# Mutating a nanobody against a bacterial cyclophilin-like fold protein

## The starting design

The starting design was a nanobody (VHH) modelled against a bacterial protein with a cyclophilin-like fold, possibly one domain of a longer chain.

Target sequence: MKIKITAGGRTLTATLEDNPTSRALMEKLPLTLPMMDLYGREMCYHFAEPLPTGMLTSKGYAVGDLAYWPPRHSLVILYRQNGEHFERQHMGHIDSGVGLFEGIGDTEVLFETAE

Starting nanobody: QVQLVESGGGVVQAGGSLRLSCAASGSSFEIEQTAWYRQAPGNVRRLVAAIDTESGFKNYEDSVRGRFTISRDNAENTVSLQMNSLKPEDTAIYYCNVVTFGPGGYDFKRSWGQGTQVTVSS

The predicted pose of the binder on its target:
Amino acid sequence: MKIKITAGGRTLTATLEDNPTSRALMEKLPLTLPMMDLYGREMCYHFAEPLPTGMLTSKGYAVGDLAYWPPRHSLVILYRQNGEHFERQHMGHIDSGVGLFEGIGDTEVLFETAE
Amino acid sequence: QVQLVESGGGVVQAGGSLRLSCAASGSSFEIEQTAWYRQAPGNVRRLVAAIDTESGFKNYEDSVRGRFTISRDNAENTVSLQMNSLKPEDTAIYYCNVVTFGPGGYDFKRSWGQGTQVTVSS
């Protein structure tokens, strides 16, 4: 499954794995989300209601990963490595260009299905 | 509501050190992140250092890495920025920042202190 992610006037593509969380996100698109730039590491949005999850992982993440953190219903874009391991639903990966989020600050992020 | 009070700013010669402190107070909040930002004249406010409350991982702007240290006091509700080997380009207003959430909601909010001036003379 492919999506487009637009922030700061630039559009990236991401590839989502087929799992309950990614399917739930796909059903909500298009979304414009006010994402917070947290820890100098991630863009984060907290859904009011939880998304369904499949298999969670505590393995290390890669820069560019999209994940869902269940405790706070959080959709995250992991744009910088800090060495943390945390339990999450891996959702997919931004194909290229995730570095645009470094220093971007809190901003709106548009998520759309890719055709 | 979260109230933030910065202290420790001032005028120092290049090569000197300062320690900034930020005290957080208020009712019914949990802290997700504590950070220091700075704003030089004519520029936007930029992240200097951040600490994740749960994991303790720290992140720094590249220009301050190795010179600045963010830390939380064991006395709690206080975050500090130790600034060593100060340079004139470090001159700015320094702002404490927190991201908080309430116990029963996922309504995350960013709050700012009033700022404290740091001036580094050559």

All structures and binding effects described here were predicted by computation, and none is an experimental finding. Numbering runs sequentially along each chain, without an antibody scheme.

The binder gathered Glu32 and Gln33 of CDR1 and Ala50, Asp52 and Asn59 of CDR2 around the target's loop residue Tyr39. Phe57, also in CDR2, lay against the target's Asn82–Glu84 loop. From CDR3, Val99 and Arg110 met the target strand running from Met36 to Leu38, while Phe101, Tyr106 and Phe108 rested on the target's Arg72, His73 and His46, respectively. In the binder's framework, Asp62 formed a salt bridge with the target's Arg80, and Arg65 sat nearby.

## F57Q

The binder's Phe57, which packed against the target's Asn82, Gly83 and Glu84, became glutamine. The predicted binding call for F57Q was a loss. The mutant could not be placed on the target with confidence, so its contacts were unknown. Glycine leaves a loop's backbone exposed, and a flexible amide probably covered that surface less well than a flat ring.

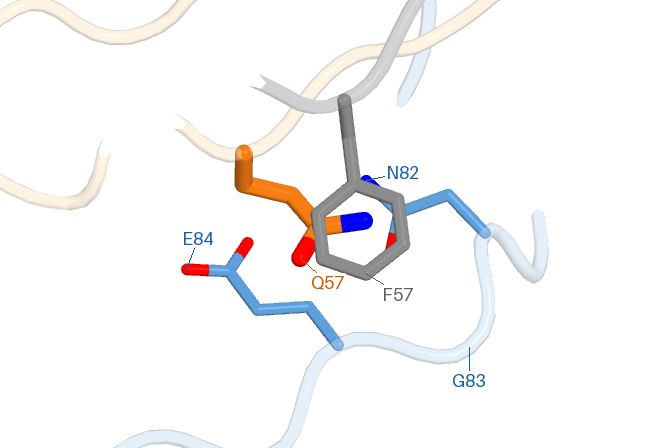
F57Q near the target's Asn82, Gly83 and Glu84, with the old side chain in gray, the new one in orange and target residues in blue. Only one of the repeated predictions is pictured each time, with dashes for its possible hydrogen bonds; the description keeps to bonds found in a majority of the models.

## F57T

Threonine was tried next in place of the binder's Phe57, over the same target loop. In the F57T mutant, the predicted hold on the target was weaker. No reliable binding arrangement emerged. Threonine is short and branches close to the backbone, so it may have been unable to span the loop.

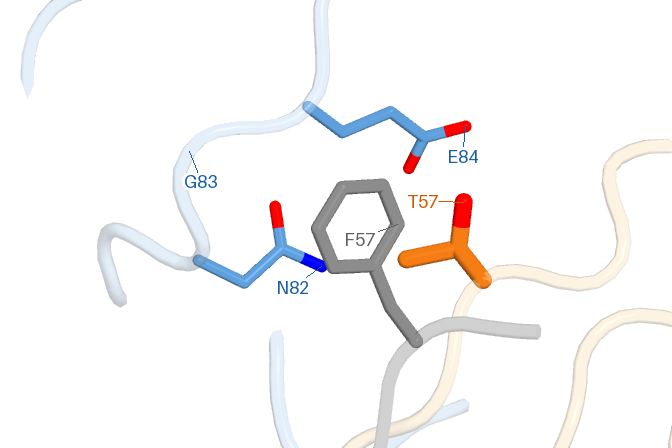
F57T beside the target's Asn82, Gly83 and Glu84.

## R110Y

The binder's Arg110 packed on the target's Met36, hydrogen-bonded to the Asp37 backbone and formed a salt bridge with Asp106. Following R110Y, the complex was predicted to be less stable. The mutant's position on the target was uncertain. Tyrosine can pack and donate a hydrogen bond, but it likely could not stand in for a positive charge next to aspartate.

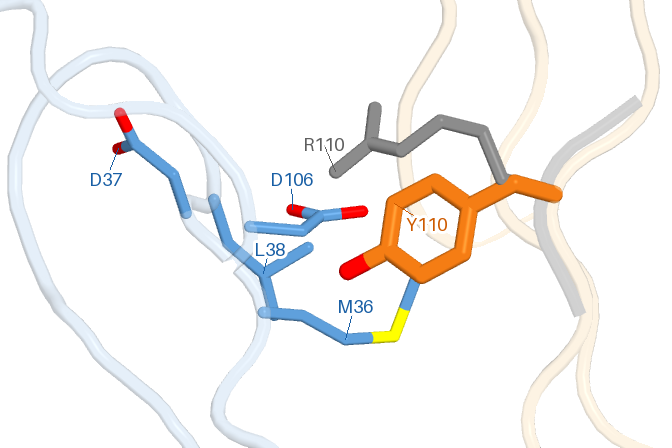
R110Y laid onto the earlier design's pose, with the target's Met36, Asp37, Leu38 and Asp106.

## R110M

Methionine then replaced the binder's Arg110, the partner of the target's Met36, Asp37 and Asp106. This mutant's predicted binding was weaker than that of the running best, still the starting design. Again there was no trustworthy pose. Methionine resembles arginine's flexible stem without its charged tip, suggesting that packing alone was insufficient here.

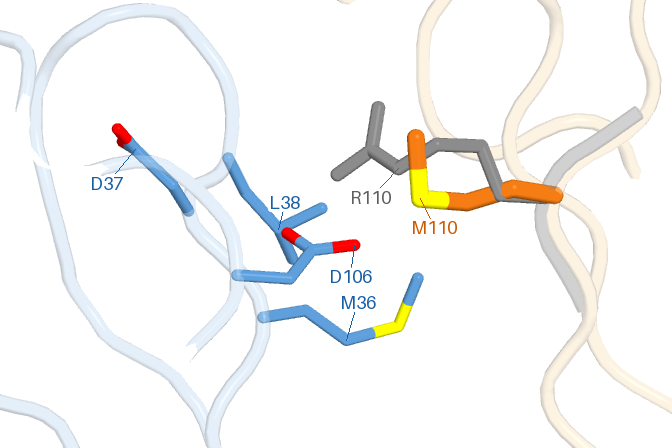
R110M superimposed on the earlier design's pose, with the target's Met36, Asp37, Leu38 and Asp106.

## A50P

The binder's Ala50 touched the target's Tyr39. With A50P installed, the nanobody was expected to be an equivalent binder, and the mutation was not kept. Pro50 still packed on that tyrosine. The binder's Glu32 gained a backbone hydrogen bond involving the target's Tyr39, while the binder's Asn59 lost its bond to the Tyr39 backbone. These shifts may have cancelled out.

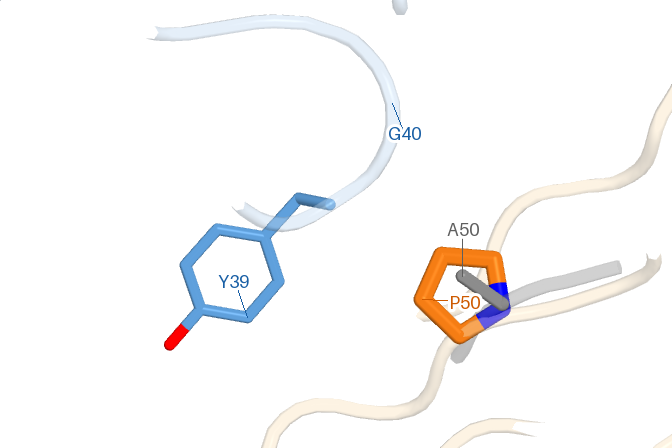
A50P next to the target's Tyr39 and Gly40.

## F57Y

This mutation added a hydroxyl to the binder's Phe57, the ring lying on the target's Asn82–Glu84 loop. The takeaway for F57Y was that predicted binding deteriorated. The model settled on no dependable pose. Aromatic character alone was evidently not enough; the hydroxyl may have been crowded or left without a hydrogen-bond partner.

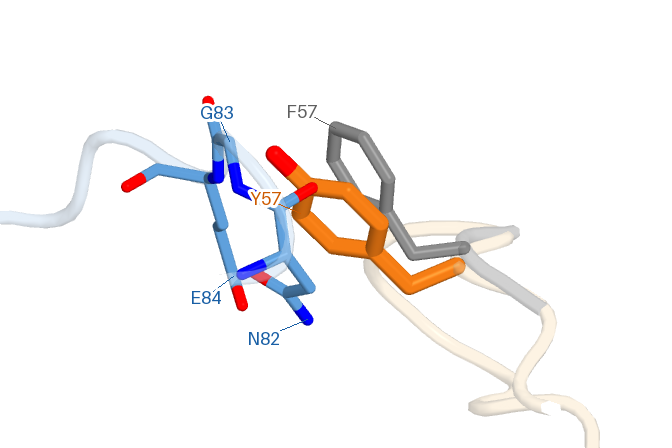
F57Y overlaid on the earlier design's pose, with the target's Asn82, Gly83 and Glu84.

## Q33E

The binder's Gln33 packed on the target's Leu38 and Tyr39 and hydrogen-bonded to the Tyr39 backbone. The computed call for Q33E was a gain, and this mutant became the running best. Glu33 made the same contacts, so they did not explain the improvement. One possibility is that a carboxylate, nearly identical in shape to the amide, accepted the backbone hydrogen bond more strongly.

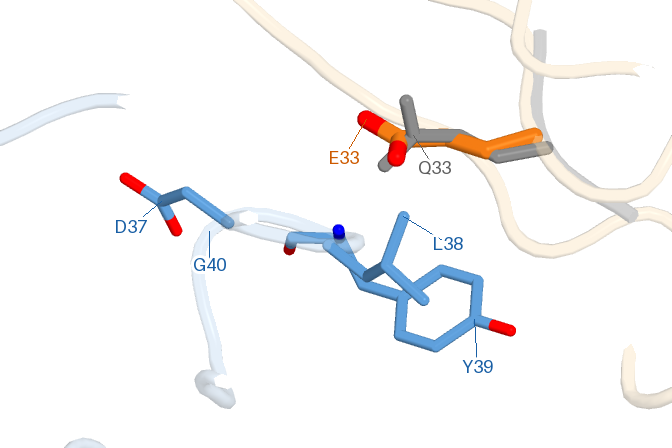
Q33E alongside the target's Asp37, Leu38, Tyr39 and Gly40.

## N59S

In the running best, the binder's Asn59 hydrogen-bonded to the backbone of the target's Tyr39 and Gly40. In the N59S mutant, the modelled hold on the target was about the same, so asparagine stayed. Ser59 kept the bond to Tyr39 and exchanged Gly40 for the target's Asn82.

Elsewhere, the binder's Glu32 left the target's Tyr39 for a hydrogen bond with His46 and a salt bridge with Arg72. The binder's Asp52 gained a hydrogen bond to that tyrosine and was no longer close to the target's Glu84. The polar network seemed to have rearranged without net benefit.

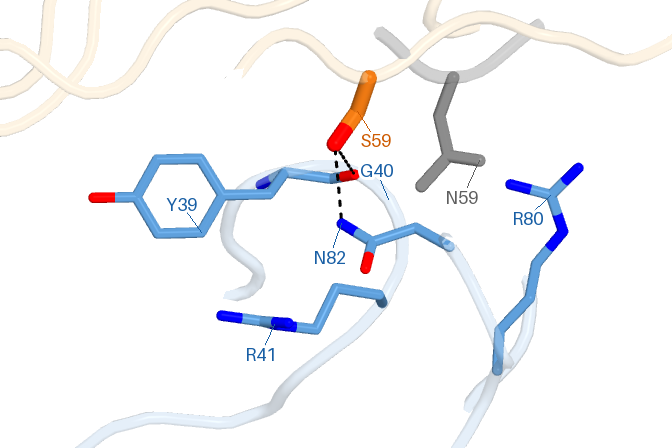
N59S with the target's Tyr39, Gly40, Arg41, Arg80 and Asn82.

## S55Y

The binder's Ser55, in CDR2, only grazed the target's Glu84. Following S55Y, the complex was predicted to be about equally stable, and the mutation was set aside. Tyr55 made similarly marginal contact, and a backbone hydrogen bond from the binder's Gly105 to the target's Arg72 disappeared. At this edge of the interface, the larger side chain apparently found little to pack against.

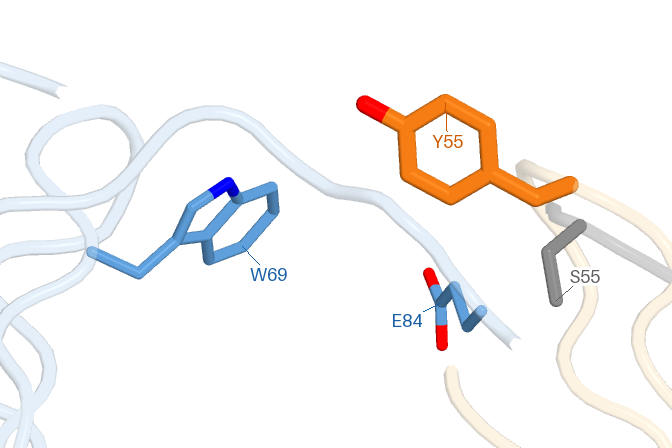
S55Y near the target's Trp69 and Glu84.

## E32W

The binder's Glu32, which packed on and hydrogen-bonded to the target's Tyr39, became tryptophan. Computed binding was on par with that of the running best, which stayed as it was. Trp32 retained a hydrogen bond to the tyrosine but packed on the target's Trp69 and Arg72 instead. The new ring contacts may have merely compensated for the lost packing and negative charge.

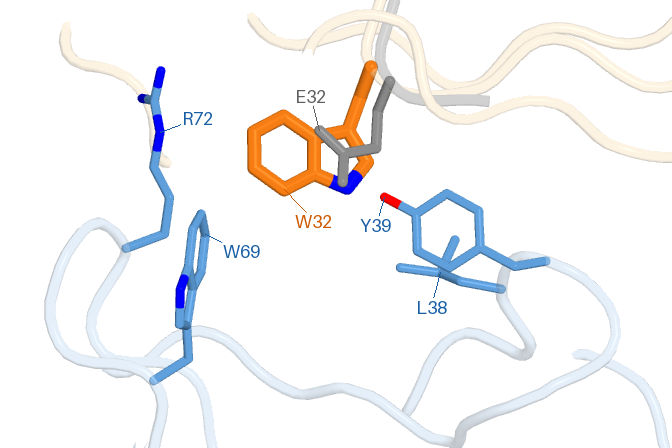
E32W among the target's Leu38, Tyr39, Trp69 and Arg72.

## F57V

In the running best, the binder's Phe57 rested on the target's Gly83 and Glu84. With F57V installed, the nanobody was predicted to be an inferior binder. Its placement could not be established. Valine is hydrophobic but small and branched, so together with the other substitutions here, it suggested that the loop favored phenylalanine's particular shape and unsubstituted ring.

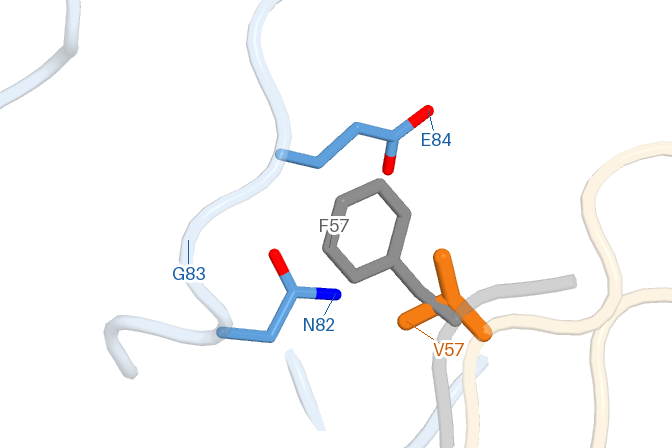
F57V beside the target's Asn82, Gly83 and Glu84.

## R110H

Histidine replaced the binder's Arg110, which packed on the target's Met36 and Asp106, bonded to the Asp37 backbone and paired with the charge of Asp106. The takeaway for R110H was that predicted binding deteriorated sharply. No convincing pose was found. Histidine is shorter and mostly neutral at physiological pH, so like tyrosine and methionine, it probably could not sustain the salt bridge.

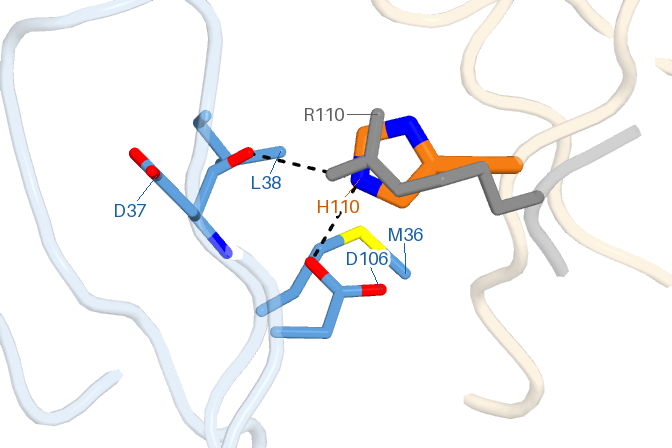
R110H with the target's Met36, Asp37, Leu38 and Asp106.

## V99K

The binder's Val99 sat against the target's Met36 and Leu38. The predicted call for V99K was a large loss. The mutant lacked a credible pose. Lysine would have pushed a long, charged side chain into a hydrophobic patch suited to a compact one, likely at a high cost in shedding water.

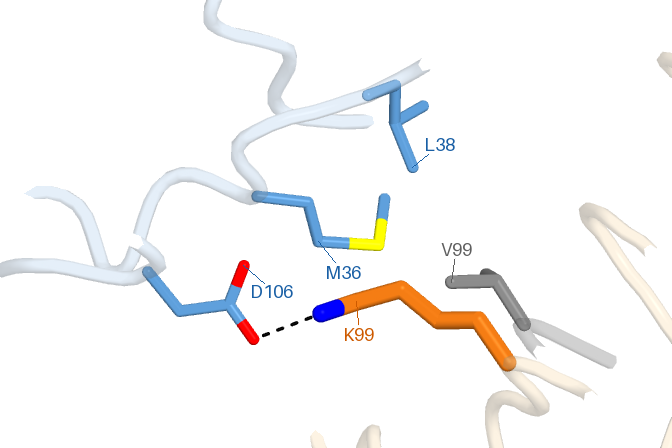
V99K near the target's Met36, Leu38 and Asp106.

## D52K

The binder's Asp52 packed on the target's Tyr39 and lay close to Glu84, which shared its negative charge. In the D52K mutant, the predicted hold on the target was far stronger, and it became the running best, carrying Q33E with it.

Lys52 kept the tyrosine contact, packed on the target's Glu84 and formed a salt bridge with it. Turning repulsion into attraction was the likely reason for the gain, and it seemed to outweigh the new proximity to the target's positive Arg41.

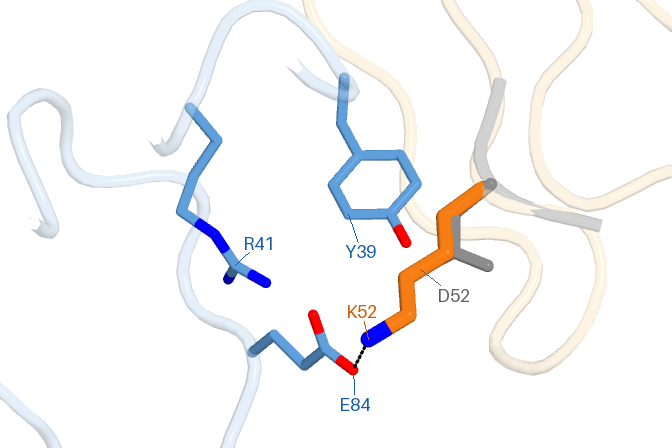
D52K among the target's Tyr39, Arg41 and Glu84.

## V99Y

Tyrosine replaced the binder's Val99 on the target's Met36 and Leu38. Following V99Y, the modelled complex was less stable. Tyr99 kept that packing and added a hydrogen bond to the target's His46, but the binder's Tyr60 lost a backbone hydrogen bond to the target's Arg80. The bulky ring may have nudged the nanobody out of its seat, costing more than the added bond returned.

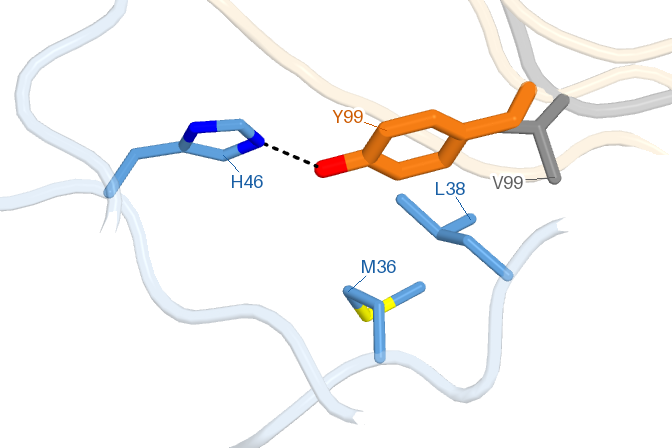
V99Y with the target's Met36, Leu38 and His46.

## E32D

The binder's Glu32, packed against and hydrogen-bonded to the target's Tyr39, was shortened to aspartate. Predicted binding was stronger than that of the running best, and E32D was carried forward with Q33E and D52K.

Asp32 preserved the tyrosine contacts and added a salt bridge with the target's Arg72, while the binder's Glu54 came to rest on the target's Trp69. The shorter side chain probably placed its carboxylate where it could serve the tyrosine and the arginine at once.

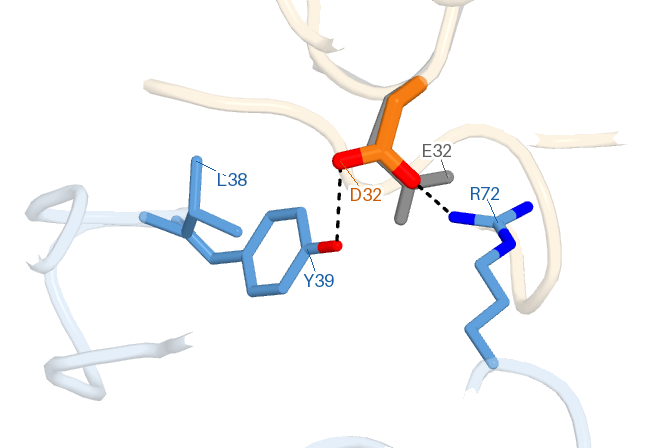
E32D beside the target's Leu38, Tyr39 and Arg72.

## D32I

The binder's Asp32 linked the target's Tyr39 and Arg72. With D32I installed, the nanobody was expected to be an inferior binder, so aspartate remained. Ile32 only brushed the target's Leu38, Tyr39 and Arg72. The binder's Glu30 took up a salt bridge with that arginine, and the binder's Tyr106 packed on the target's Ala48 and bonded to its backbone, apparently without making up the loss. Unlike glutamate, aspartate and tryptophan, isoleucine could not hydrogen-bond to the tyrosine, which likely mattered.

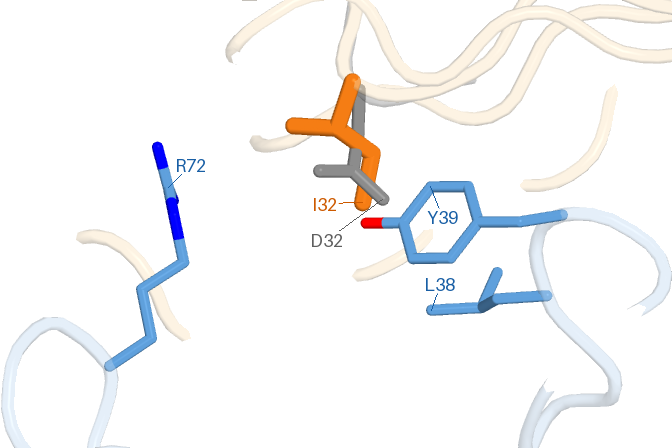
D32I near the target's Leu38, Tyr39 and Arg72.

## The final design

The best design overall combined E32D, Q33E and D52K. It was predicted to bind far better than the starting nanobody, and its interface was modelled with confidence.

Final nanobody: QVQLVESGGGVVQAGGSLRLSCAASGSSFEIDETAWYRQAPGNVRRLVAAIKTESGFKNYEDSVRGRFTISRDNAENTVSLQMNSLKPEDTAIYYCNVVTFGPGGYDFKRSWGQGTQVTVSS

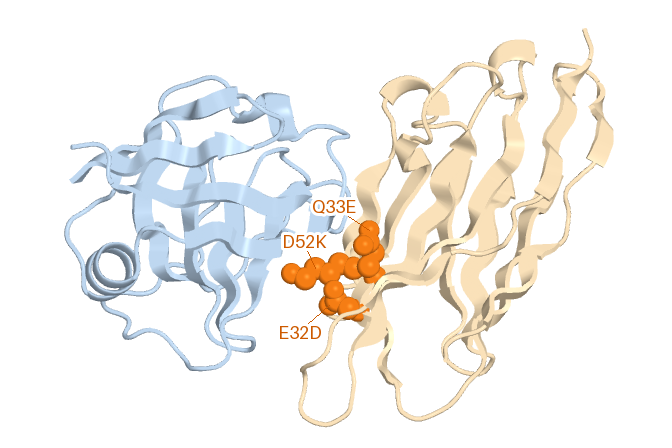
The whole final complex, with the target in pale blue, the binder in pale orange and the side chains that differ from the start as orange spheres.

## What this target wants from a binder

The predictions favored surrounding the target's Tyr39 with packing and hydrogen bonds while matching the charges around it. At binder position 32, aspartate did best, engaging both that tyrosine and the target's Arg72. Glutamate was preferred to glutamine at binder position 33, against the target's backbone. Lysine at binder position 52, facing the target's Glu84, brought the largest predicted gain.

The predictions also favored keeping the binder's original anchors: Phe57 on the target's Asn82–Glu84 loop, compact, nonpolar Val99 on its Met36 and Leu38, and Arg110 reaching its Asp37 backbone and Asp106. Every replacement tried at these sites weakened predicted binding. Binder positions 50, 55 and 59 each tolerated the one substitution tried, without benefit.

The features to avoid, by these predictions, were an acid at binder position 52, a side chain unable to hydrogen-bond at 32, charge or bulk at 99, loss of the positive charge at 110, and even an added hydroxyl at 57.